# Recognizing a Helical Target Through an Exposed Phenylalanine and Its Arginine Neighbors

The target is a DNA polymerase beta-like N-terminal domain-containing protein from Dehalococcoidia, and the binder is a 91-residue minibinder. All structures and all changes in binding described here are computed, not measured.

Target sequence: MENAAVAQVFRDLADVLERKKENPFKIRSYRRAAETIEVLPVQLEQVVSEGRLRELPGVGEAIARKITEILTTGRLQKLEELRAEMSGK
Starting binder sequence, the first parent sequence: NEDEEAKKEFEEIIERLERLKERLEEIRKRGKSEEAYKEFQEIANALYRLLERADKLYAKFPKFKKEYRIIDKIENEAQDLIFKYDRDFYR

A model of the two together, with the target as the first chain:
């Protein structure tokens, strides 16, 4: 999966959380992660294989787990859950 | 002298971020309660505002890379605490 596609998943997540008026620190965190991924000069898969995700700016444990989920499944369960909530109400 | 004022503002932001992070660590030790969650939200909001201030300051004074790297490190540590705390409350 291309870095830009992964970054877009995080931007979509931040946008949904913002519409729900969620914790602004978390919204900022996801947007920072998206920016870091967007400008990364190497493929995210390479960073994962080297065990260096946590070294990226704005990528903590929770975001690193989400990156791994996106790269291995092509999806992010949290985003799907939030979108289902929005469409059901 | 703008540079000296900017450096002092960076140092103030760093100190305030460190204190807020310490409060997050203390809240996690106290266990779950409505009072703890309310304080957690207040701390997360305060961290957010300080970090937004730091970004604006760095945009104006990009020579202070060392100070901004310290702020980035504190933000990453606070992120781990905040995301873990939220998960624990909803599970």
């Amino acid at each position: 999966m291309e870095n830009a596609a992964v970054a877009q998943v995080f931007r979509d997540l931040a946008d949904v959380l913002e519409r729900k008026k969620e914790n602004p620190f978390k919204i900022r965190s996801y947007r920072r992660a998206a920016e870091t991924i967007e400008v990364l000069p190497v493929q995210l898969e390479q960073v994962v294989s080297e065990g260096r995700l946590r070294e990226l700016p704005g990528v903590g444990e929770a975001i690193a787990r989400k990156i791994t989920e996106i790269l291995t499944t092509g999806r992010l369960q949290k985003l799907e859950e939030l979108r289902a909530e929005m469409s059901g109400k | 002298n703008e540079d000296e004022e900017a450096k002092k503002e960076f140092e103030e932001i760093i100190e305030r971020l460190e204190r807020l992070k310490e409060r997050l660590e203390e809240i996690r030790k106290r266990g779950k309660s409505e009072e703890a969650y309310k304080e957690f939200q207040e701390i997360a909001n305060a961290l957010y505002r300080l970090l937004e201030r730091a970004d604006k300051l760095y945009a104006k004074f990009p020579k202070f890379k060392k100070e901004y790297r310290i702020i980035d490190k504190i933000e990453n540590e606070a992120q781990d605490l905040i995301f873990k705390y939220d998960r624990d409350f909803y599970r």

The target site combines helical residues, from Pro24 to Arg32 and around Ala62, with the loop from Leu56 to Gly60. Target Phe25 offers a greasy, aromatic surface. Around it stand target Lys26, Arg28, Arg32 and Arg54, all positively charged.

The starting binder meets this site mainly with helices 2 and 3. Binder Leu47, Tyr48, Leu51 and Ile82 pack against target Phe25, while binder Glu52, Asp55, Asp72, Glu75 and Asp80 form salt bridges with the target arginines. Binder Asn76 and Gln79 reach the backbone of the target loop. Each design below alters the current parent sequence, which is replaced only when predicted binding improves.

## 1. Leu47Tyr/Phe83Leu

This design carries Leu47Tyr in binder helix 2 and Phe83Leu in helix 3. Together they are computed to be unfavorable, and the parent sequence stands. Tyr47 still packs on target Phe25. Leu83 keeps target Lys26, Tyr30 and Ala62 but loses Ser29 and Ile63, perhaps because leucine is smaller than phenylalanine. New hydrogen bonds from binder Gln41 and Asn45 to target Asn23 do not rescue the design. The pair does not show which replacement costs more.

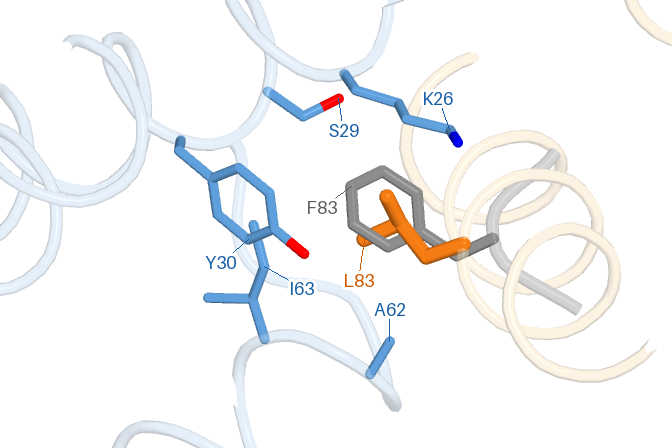
Phe83Leu in close-up, with the old side chain gray, the new one orange, and target Lys26, Ser29, Tyr30, Ala62 and Ile63 blue. Each close-up shows one of several predicted models, with close polar atoms joined by dashes; a bond that most other predictions lack is treated as absent in the text.

## 2. Leu51Ile/Asp86Gln

Here Leu51Ile in helix 2 is combined with Asp86Gln in a binder loop. Predicted binding is much weaker, so neither is kept. In the parent sequence, Leu51 packs on target Phe25 and Arg28, and Asp86 forms a salt bridge with target Lys26. The model finds no reliable placement for the altered binder, so its contacts cannot be read. Glutamine has no charge to offer Lys26, which may contribute.

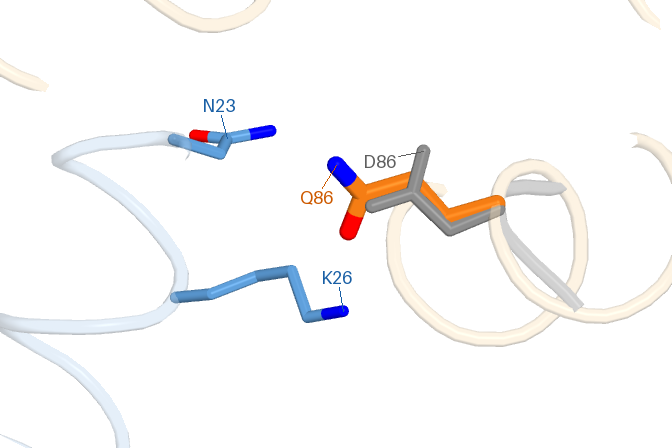
Asp86Gln in close-up, laid onto the earlier design's pose, with target Asn23 and Lys26.

## 3. Asp80Ser

A single replacement, Asp80Ser, is made in helix 3. Predicted binding is about the same, and the parent sequence is retained. Asp80 had a salt bridge with target Arg54 and a hydrogen bond to the backbone of target Glu61; Ser80 only grazes Glu61. Elsewhere, binder Asp72 gains a hydrogen bond to the backbone of target Gly58, and binder Asn76 and Gln79 now pack on target Gly60. These gains may offset the lost charge pairing.

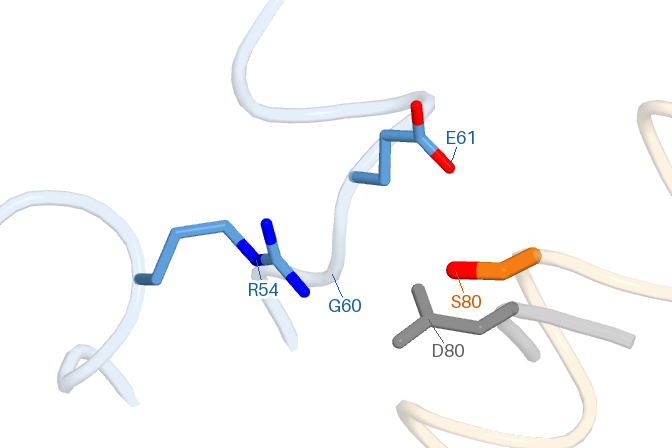
Asp80Ser in close-up, with target Arg54, Gly60 and Glu61.

## 4. Glu75Leu/Ile82Leu

Both replacements, Glu75Leu and Ile82Leu, lie in helix 3. The design is computed to be highly unfavorable and is set aside. Leu82 still packs on target Phe25, as Ile82 did. Leu75 also touches Phe25, but Glu75's salt bridges with target Arg28 and Arg32 are gone, as is the one between binder Glu52 and Arg28. Losing negative charge beside two arginines is a likely cause, though the pair does not isolate it.

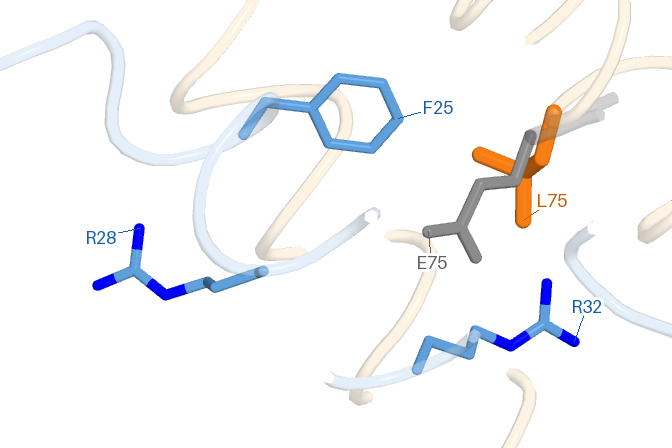
Glu75Leu in close-up, with target Phe25, Arg28 and Arg32.

## 5. Gln79Glu/Asp80Trp

Two neighbors in helix 3 change: Gln79Glu and Asp80Trp. Predicted binding is far weaker, and the parent sequence is unchanged. Gln79 had packed on target Phe25 and Ser29 and hydrogen-bonded to the backbones of Gly58 and Gly60, while Asp80 served Arg54 and Glu61. No trustworthy pose emerges for the new pair. Since Asp80Ser was tolerated, the bulk of tryptophan or the new charge at position 79 is a more likely problem than the loss of Asp80 itself.

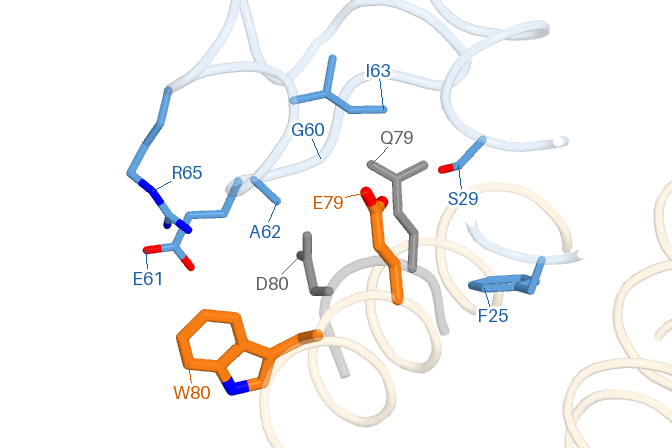
Gln79Glu/Asp80Trp in close-up, with target Phe25, Ser29, Gly60, Glu61, Ala62, Ile63 and Arg65.

## 6. Tyr48Ser/Leu51Arg

This design places Tyr48Ser and Leu51Arg in helix 2. It is computed to be unfavorable, and neither replacement is carried forward. Tyr48 had packed on target Pro24, Phe25 and Arg28; Ser48 just reaches Arg28. Arg51 loses Phe25 and instead lies against target Arg32, where two positive charges probably repel. Binder Glu52 also loses its salt bridge with Arg28. A new hydrogen bond from binder Asn76 to the backbone of target Arg54 does not make up the difference.

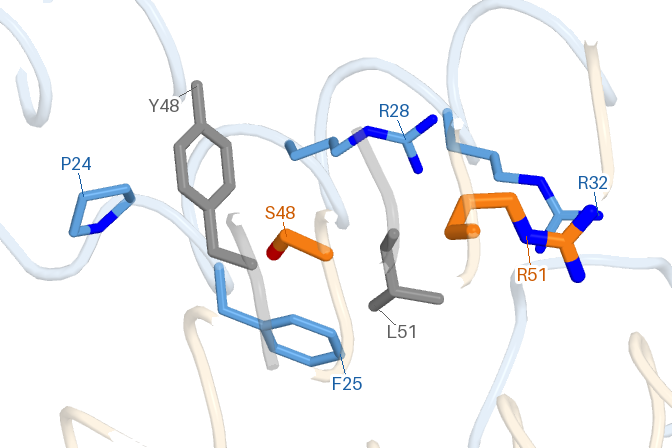
Tyr48Ser/Leu51Arg in close-up, with target Pro24, Phe25, Arg28 and Arg32.

## 7. Ala44Ser

Ala44Ser is a lone replacement in helix 2. Predicted binding is stronger, and Ser44 enters the parent sequence. Ala44 had made only marginal contact with target Asn23 and Phe25. Ser44 forms a hydrogen bond with Asn23, which plausibly accounts for the gain: a small polar group now meets a polar partner. The improvement comes even though binder Tyr48 no longer packs on Phe25 in this model.

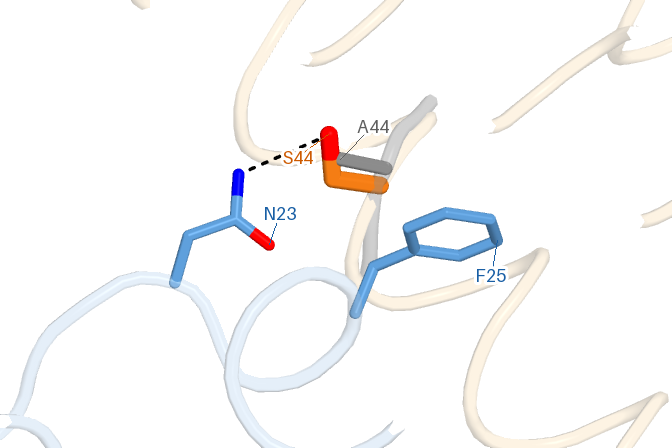
Ala44Ser in close-up, with target Asn23 and Phe25.

## 8. Glu75Asp/Asn76Gln

Adjacent residues of helix 3 are replaced, Glu75Asp and Asn76Gln. The combination is computed to be favorable, and both join the parent sequence. Asp75 keeps the salt bridge with target Arg28 but gives up Arg32 and Phe25. Gln76 hydrogen-bonds to the backbones of target Arg54 and Val59 and packs on Val59, where Asn76 had made only slight contact with Arg32 and Gly58. The longer side chain may help it reach the loop. The whole pose also shifts, restoring Tyr48 to Phe25, so credit cannot be divided.

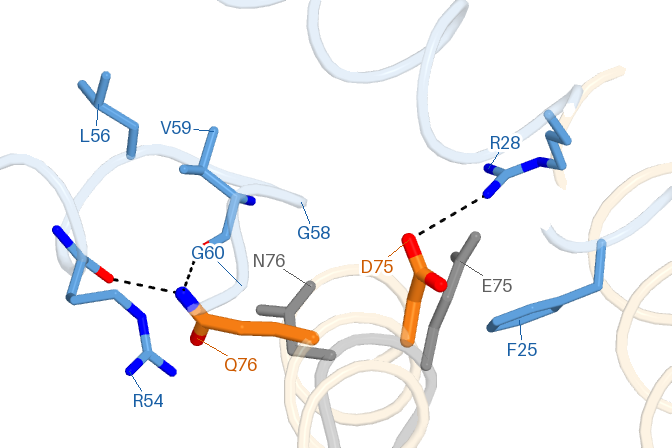
Glu75Asp/Asn76Gln in close-up, with target Phe25, Arg28, Arg54, Leu56, Gly58, Val59 and Gly60.

## 9. Asp75Ala/Ala78Val

Asp75Ala and Ala78Val both fall in helix 3. Predicted binding is much weaker, and the parent sequence remains. Asp75 had paired with target Arg28, and Ala78 had only skimmed Phe25. The altered binder has no dependable modelled position. Alanine cannot form the salt bridge with Arg28, a plausible part of the loss, but the effect of valine is not separated from it.

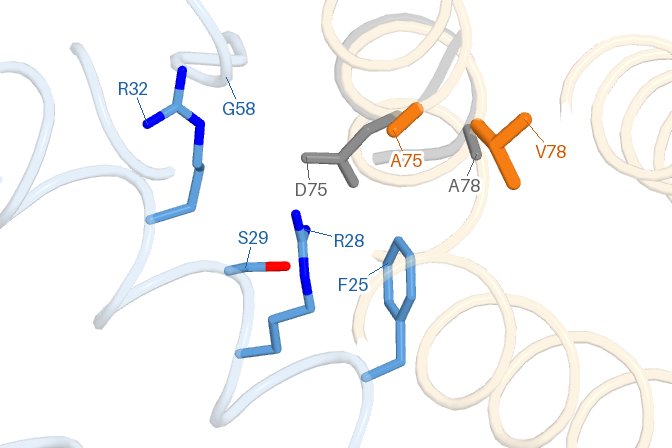
Asp75Ala/Ala78Val in close-up, laid onto the earlier design's pose, with target Phe25, Arg28, Ser29, Arg32 and Gly58.

## 10. Tyr48Ile

Position 48 in helix 2 is tested alone with Tyr48Ile. The replacement is computed to be unfavorable, so Tyr48 stays. Ile48 still packs on target Pro24, Phe25 and Arg28, the same three residues as tyrosine. The loss may reflect the missing aromatic ring. Elsewhere, binder Gln79 leaves Phe25, and Phe83 leaves target Glu61 and Arg65, while Asp75 gains a salt bridge with Arg32.

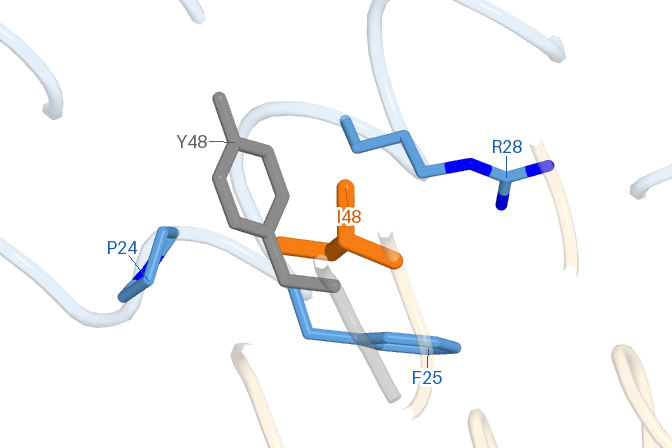
Tyr48Ile in close-up, with target Pro24, Phe25 and Arg28.

## 11. Ser44Thr/Phe83Met

Ser44Thr in helix 2 is joined by Phe83Met in helix 3. Predicted binding is stronger, and both become part of the parent sequence. Thr44 preserves the hydrogen bond with target Asn23. Met83 keeps target Ala62 but loses Glu61 and Arg65, and binder Asp80 now lies near Glu61, a like charge. These contacts do not explain the improvement, nor does the pair show which replacement supplies it.

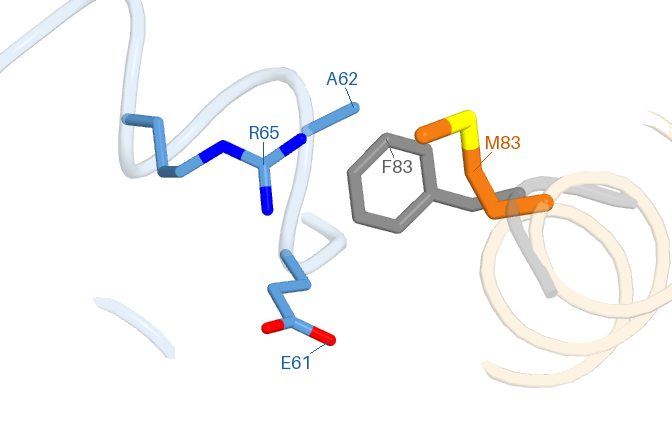
Phe83Met in close-up, with target Glu61, Ala62 and Arg65.

## 12. Asp72Asn/Tyr90Asn

This design combines Asp72Asn in helix 3 with Tyr90Asn in the binder's terminal loop. It is computed to be highly unfavorable, and the parent sequence is kept. Asn72 exchanges a salt bridge with target Arg32 for a hydrogen bond and loses Pro57. Tyr90 had packed on target Lys26, Ser29, Tyr30 and Ala62, hydrogen-bonded to Ser29, and made a backbone hydrogen bond to Lys66. Asn90 holds no lasting contact with the target, perhaps because it lacks the large aromatic surface.

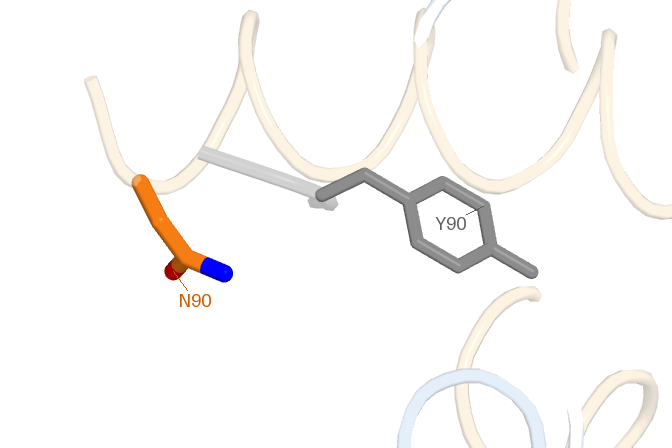
Tyr90Asn in close-up, with the old binder laid onto the new pose and no target residue close enough to be drawn.

## 13. Leu51Tyr/Asp72Ile

Leu51Tyr in helix 2 accompanies Asp72Ile in helix 3. Predicted binding is far weaker, and both are dropped. Tyr51 keeps target Arg28 but loses Phe25. Ile72 still packs on target Arg32 and Pro57, yet cannot form the salt bridge with Arg32 that Asp72 made. That missing charge is a reasonable suspect, alongside the lost contact at Phe25.

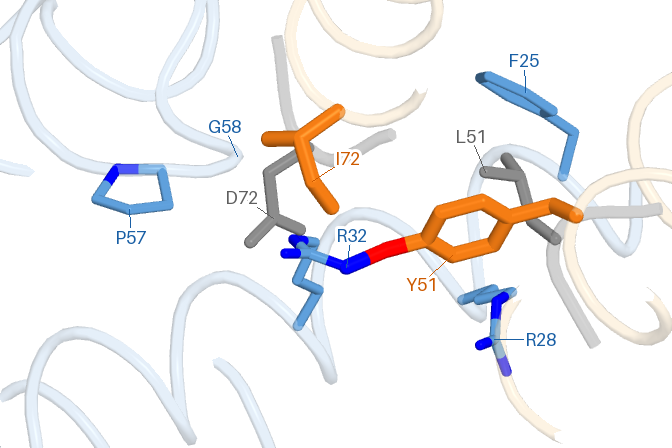
Leu51Tyr/Asp72Ile in close-up, with target Phe25, Arg28, Arg32, Pro57 and Gly58.

## 14. Leu51Trp/Gln76Tyr

Here the replacements are Leu51Trp in helix 2 and Gln76Tyr in helix 3. The design is computed to be highly unfavorable and does not advance. Trp51 touches the same target residues as leucine, Phe25 and Arg28. Tyr76 packs on target Pro57 but loses Gln76's hydrogen bonds to the backbones of Arg54 and Val59. Binder Gln79 also loses the backbone of Gly58. Poorer polar pairing with the loop may be the main cost, although tryptophan's bulk could matter too.

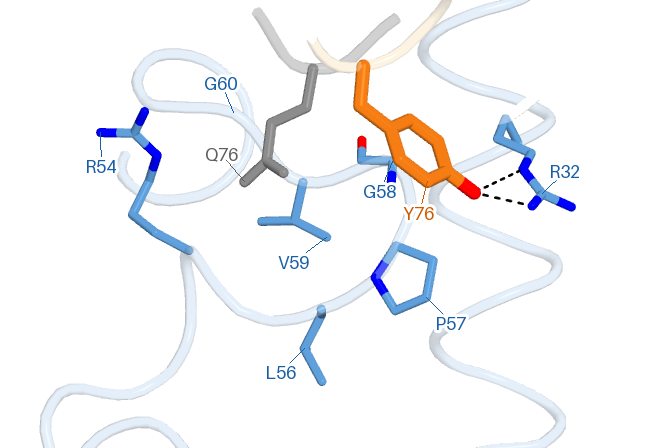
Gln76Tyr in close-up, with target Arg32, Arg54, Leu56, Pro57, Gly58, Val59 and Gly60.

## 15. Thr44Val/Tyr90Lys

Thr44Val in helix 2 is paired with Tyr90Lys in the terminal loop. Predicted binding is much weaker, leaving the parent sequence as it was. Val44 packs on target Phe25 but gives up the hydrogen bond with Asn23. Lys90 has no stable target contact, so all of Tyr90's interactions vanish. A positive charge is probably a poor match near target Lys26 and Lys66. Binder Asp75 gains a salt bridge with Arg32, without rescuing the design.

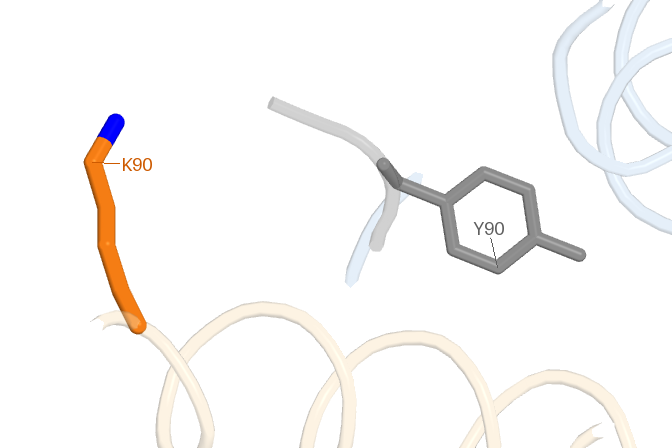
Tyr90Lys in close-up, with the old binder laid onto the new pose and no target residue close enough to be drawn.

## 16. Asp75Pro/Asp80Leu

Two acids in helix 3 are replaced, Asp75Pro and Asp80Leu. Predicted binding is far weaker, and the parent sequence is not changed. Asp75 had paired with target Arg28; Asp80 had paired with Arg54 and hydrogen-bonded to the backbone of Glu61. The model gives no credible pose to interpret. Proline commonly disrupts helices, which may be enough to upset this face of the binder, but the pair leaves Leu80's share unknown.

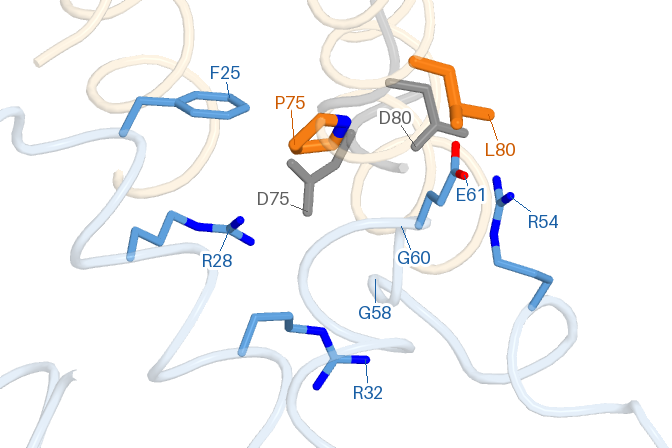
Asp75Pro/Asp80Leu in close-up, laid onto the earlier design's pose, with target Phe25, Arg28, Arg32, Arg54, Gly58, Gly60 and Glu61.

## The best design

The best design is the parent sequence set by design 11. It differs from the start by Ala44Thr, Glu75Asp, Asn76Gln and Phe83Met, and its predicted binding is far stronger than the starting binder's.

Final binder sequence: NEDEEAKKEFEEIIERLERLKERLEEIRKRGKSEEAYKEFQEITNALYRLLERADKLYAKFPKFKKEYRIIDKIDQEAQDLIMKYDRDFYR

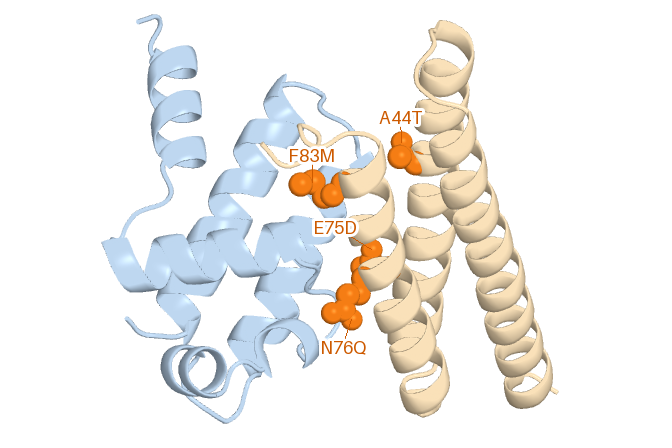
The whole final complex, with the target pale blue, the binder pale orange, and the side chains that differ from the start shown as orange spheres.

## What this target wants from a binder

The predictions favor a greasy center around target Phe25. Binder Leu47, Tyr48, Leu51 and Ile82 supply it. Tyrosine at 48 is the best supported, since isoleucine alone weakens predicted binding. At 51, isoleucine, arginine, tyrosine and tryptophan all appear in weaker designs, but always with a second replacement.

Around that center, the target arginines call for acids. Binder Asp55 and Asp75 pair with Arg28, and Asp72 pairs with Arg32. Every uncharged replacement tried at 72 or 75 belongs to a much weaker design, though never alone. Asp80 pairs with Arg54 but seems less critical, because serine there changes little.

The target loop favors polar side chains that reach its backbone, as Gln76 and Gln79 do. At position 44, a hydroxyl group suits target Asn23: serine helps by itself, and threonine keeps the hydrogen bond. Tyr90 covers target Lys26, Ser29, Tyr30 and Ala62, and both designs that replace it are much weaker. Position 83 accepts methionine in the best design, but why remains unclear.

The predictions advise against positive charge facing the target's arginines and lysines, against greasy residues in place of the acids at 72 and 75, and against proline within helix 3. They also suggest caution with bulky aromatics at 76 and 80, where the evidence comes only from paired replacements.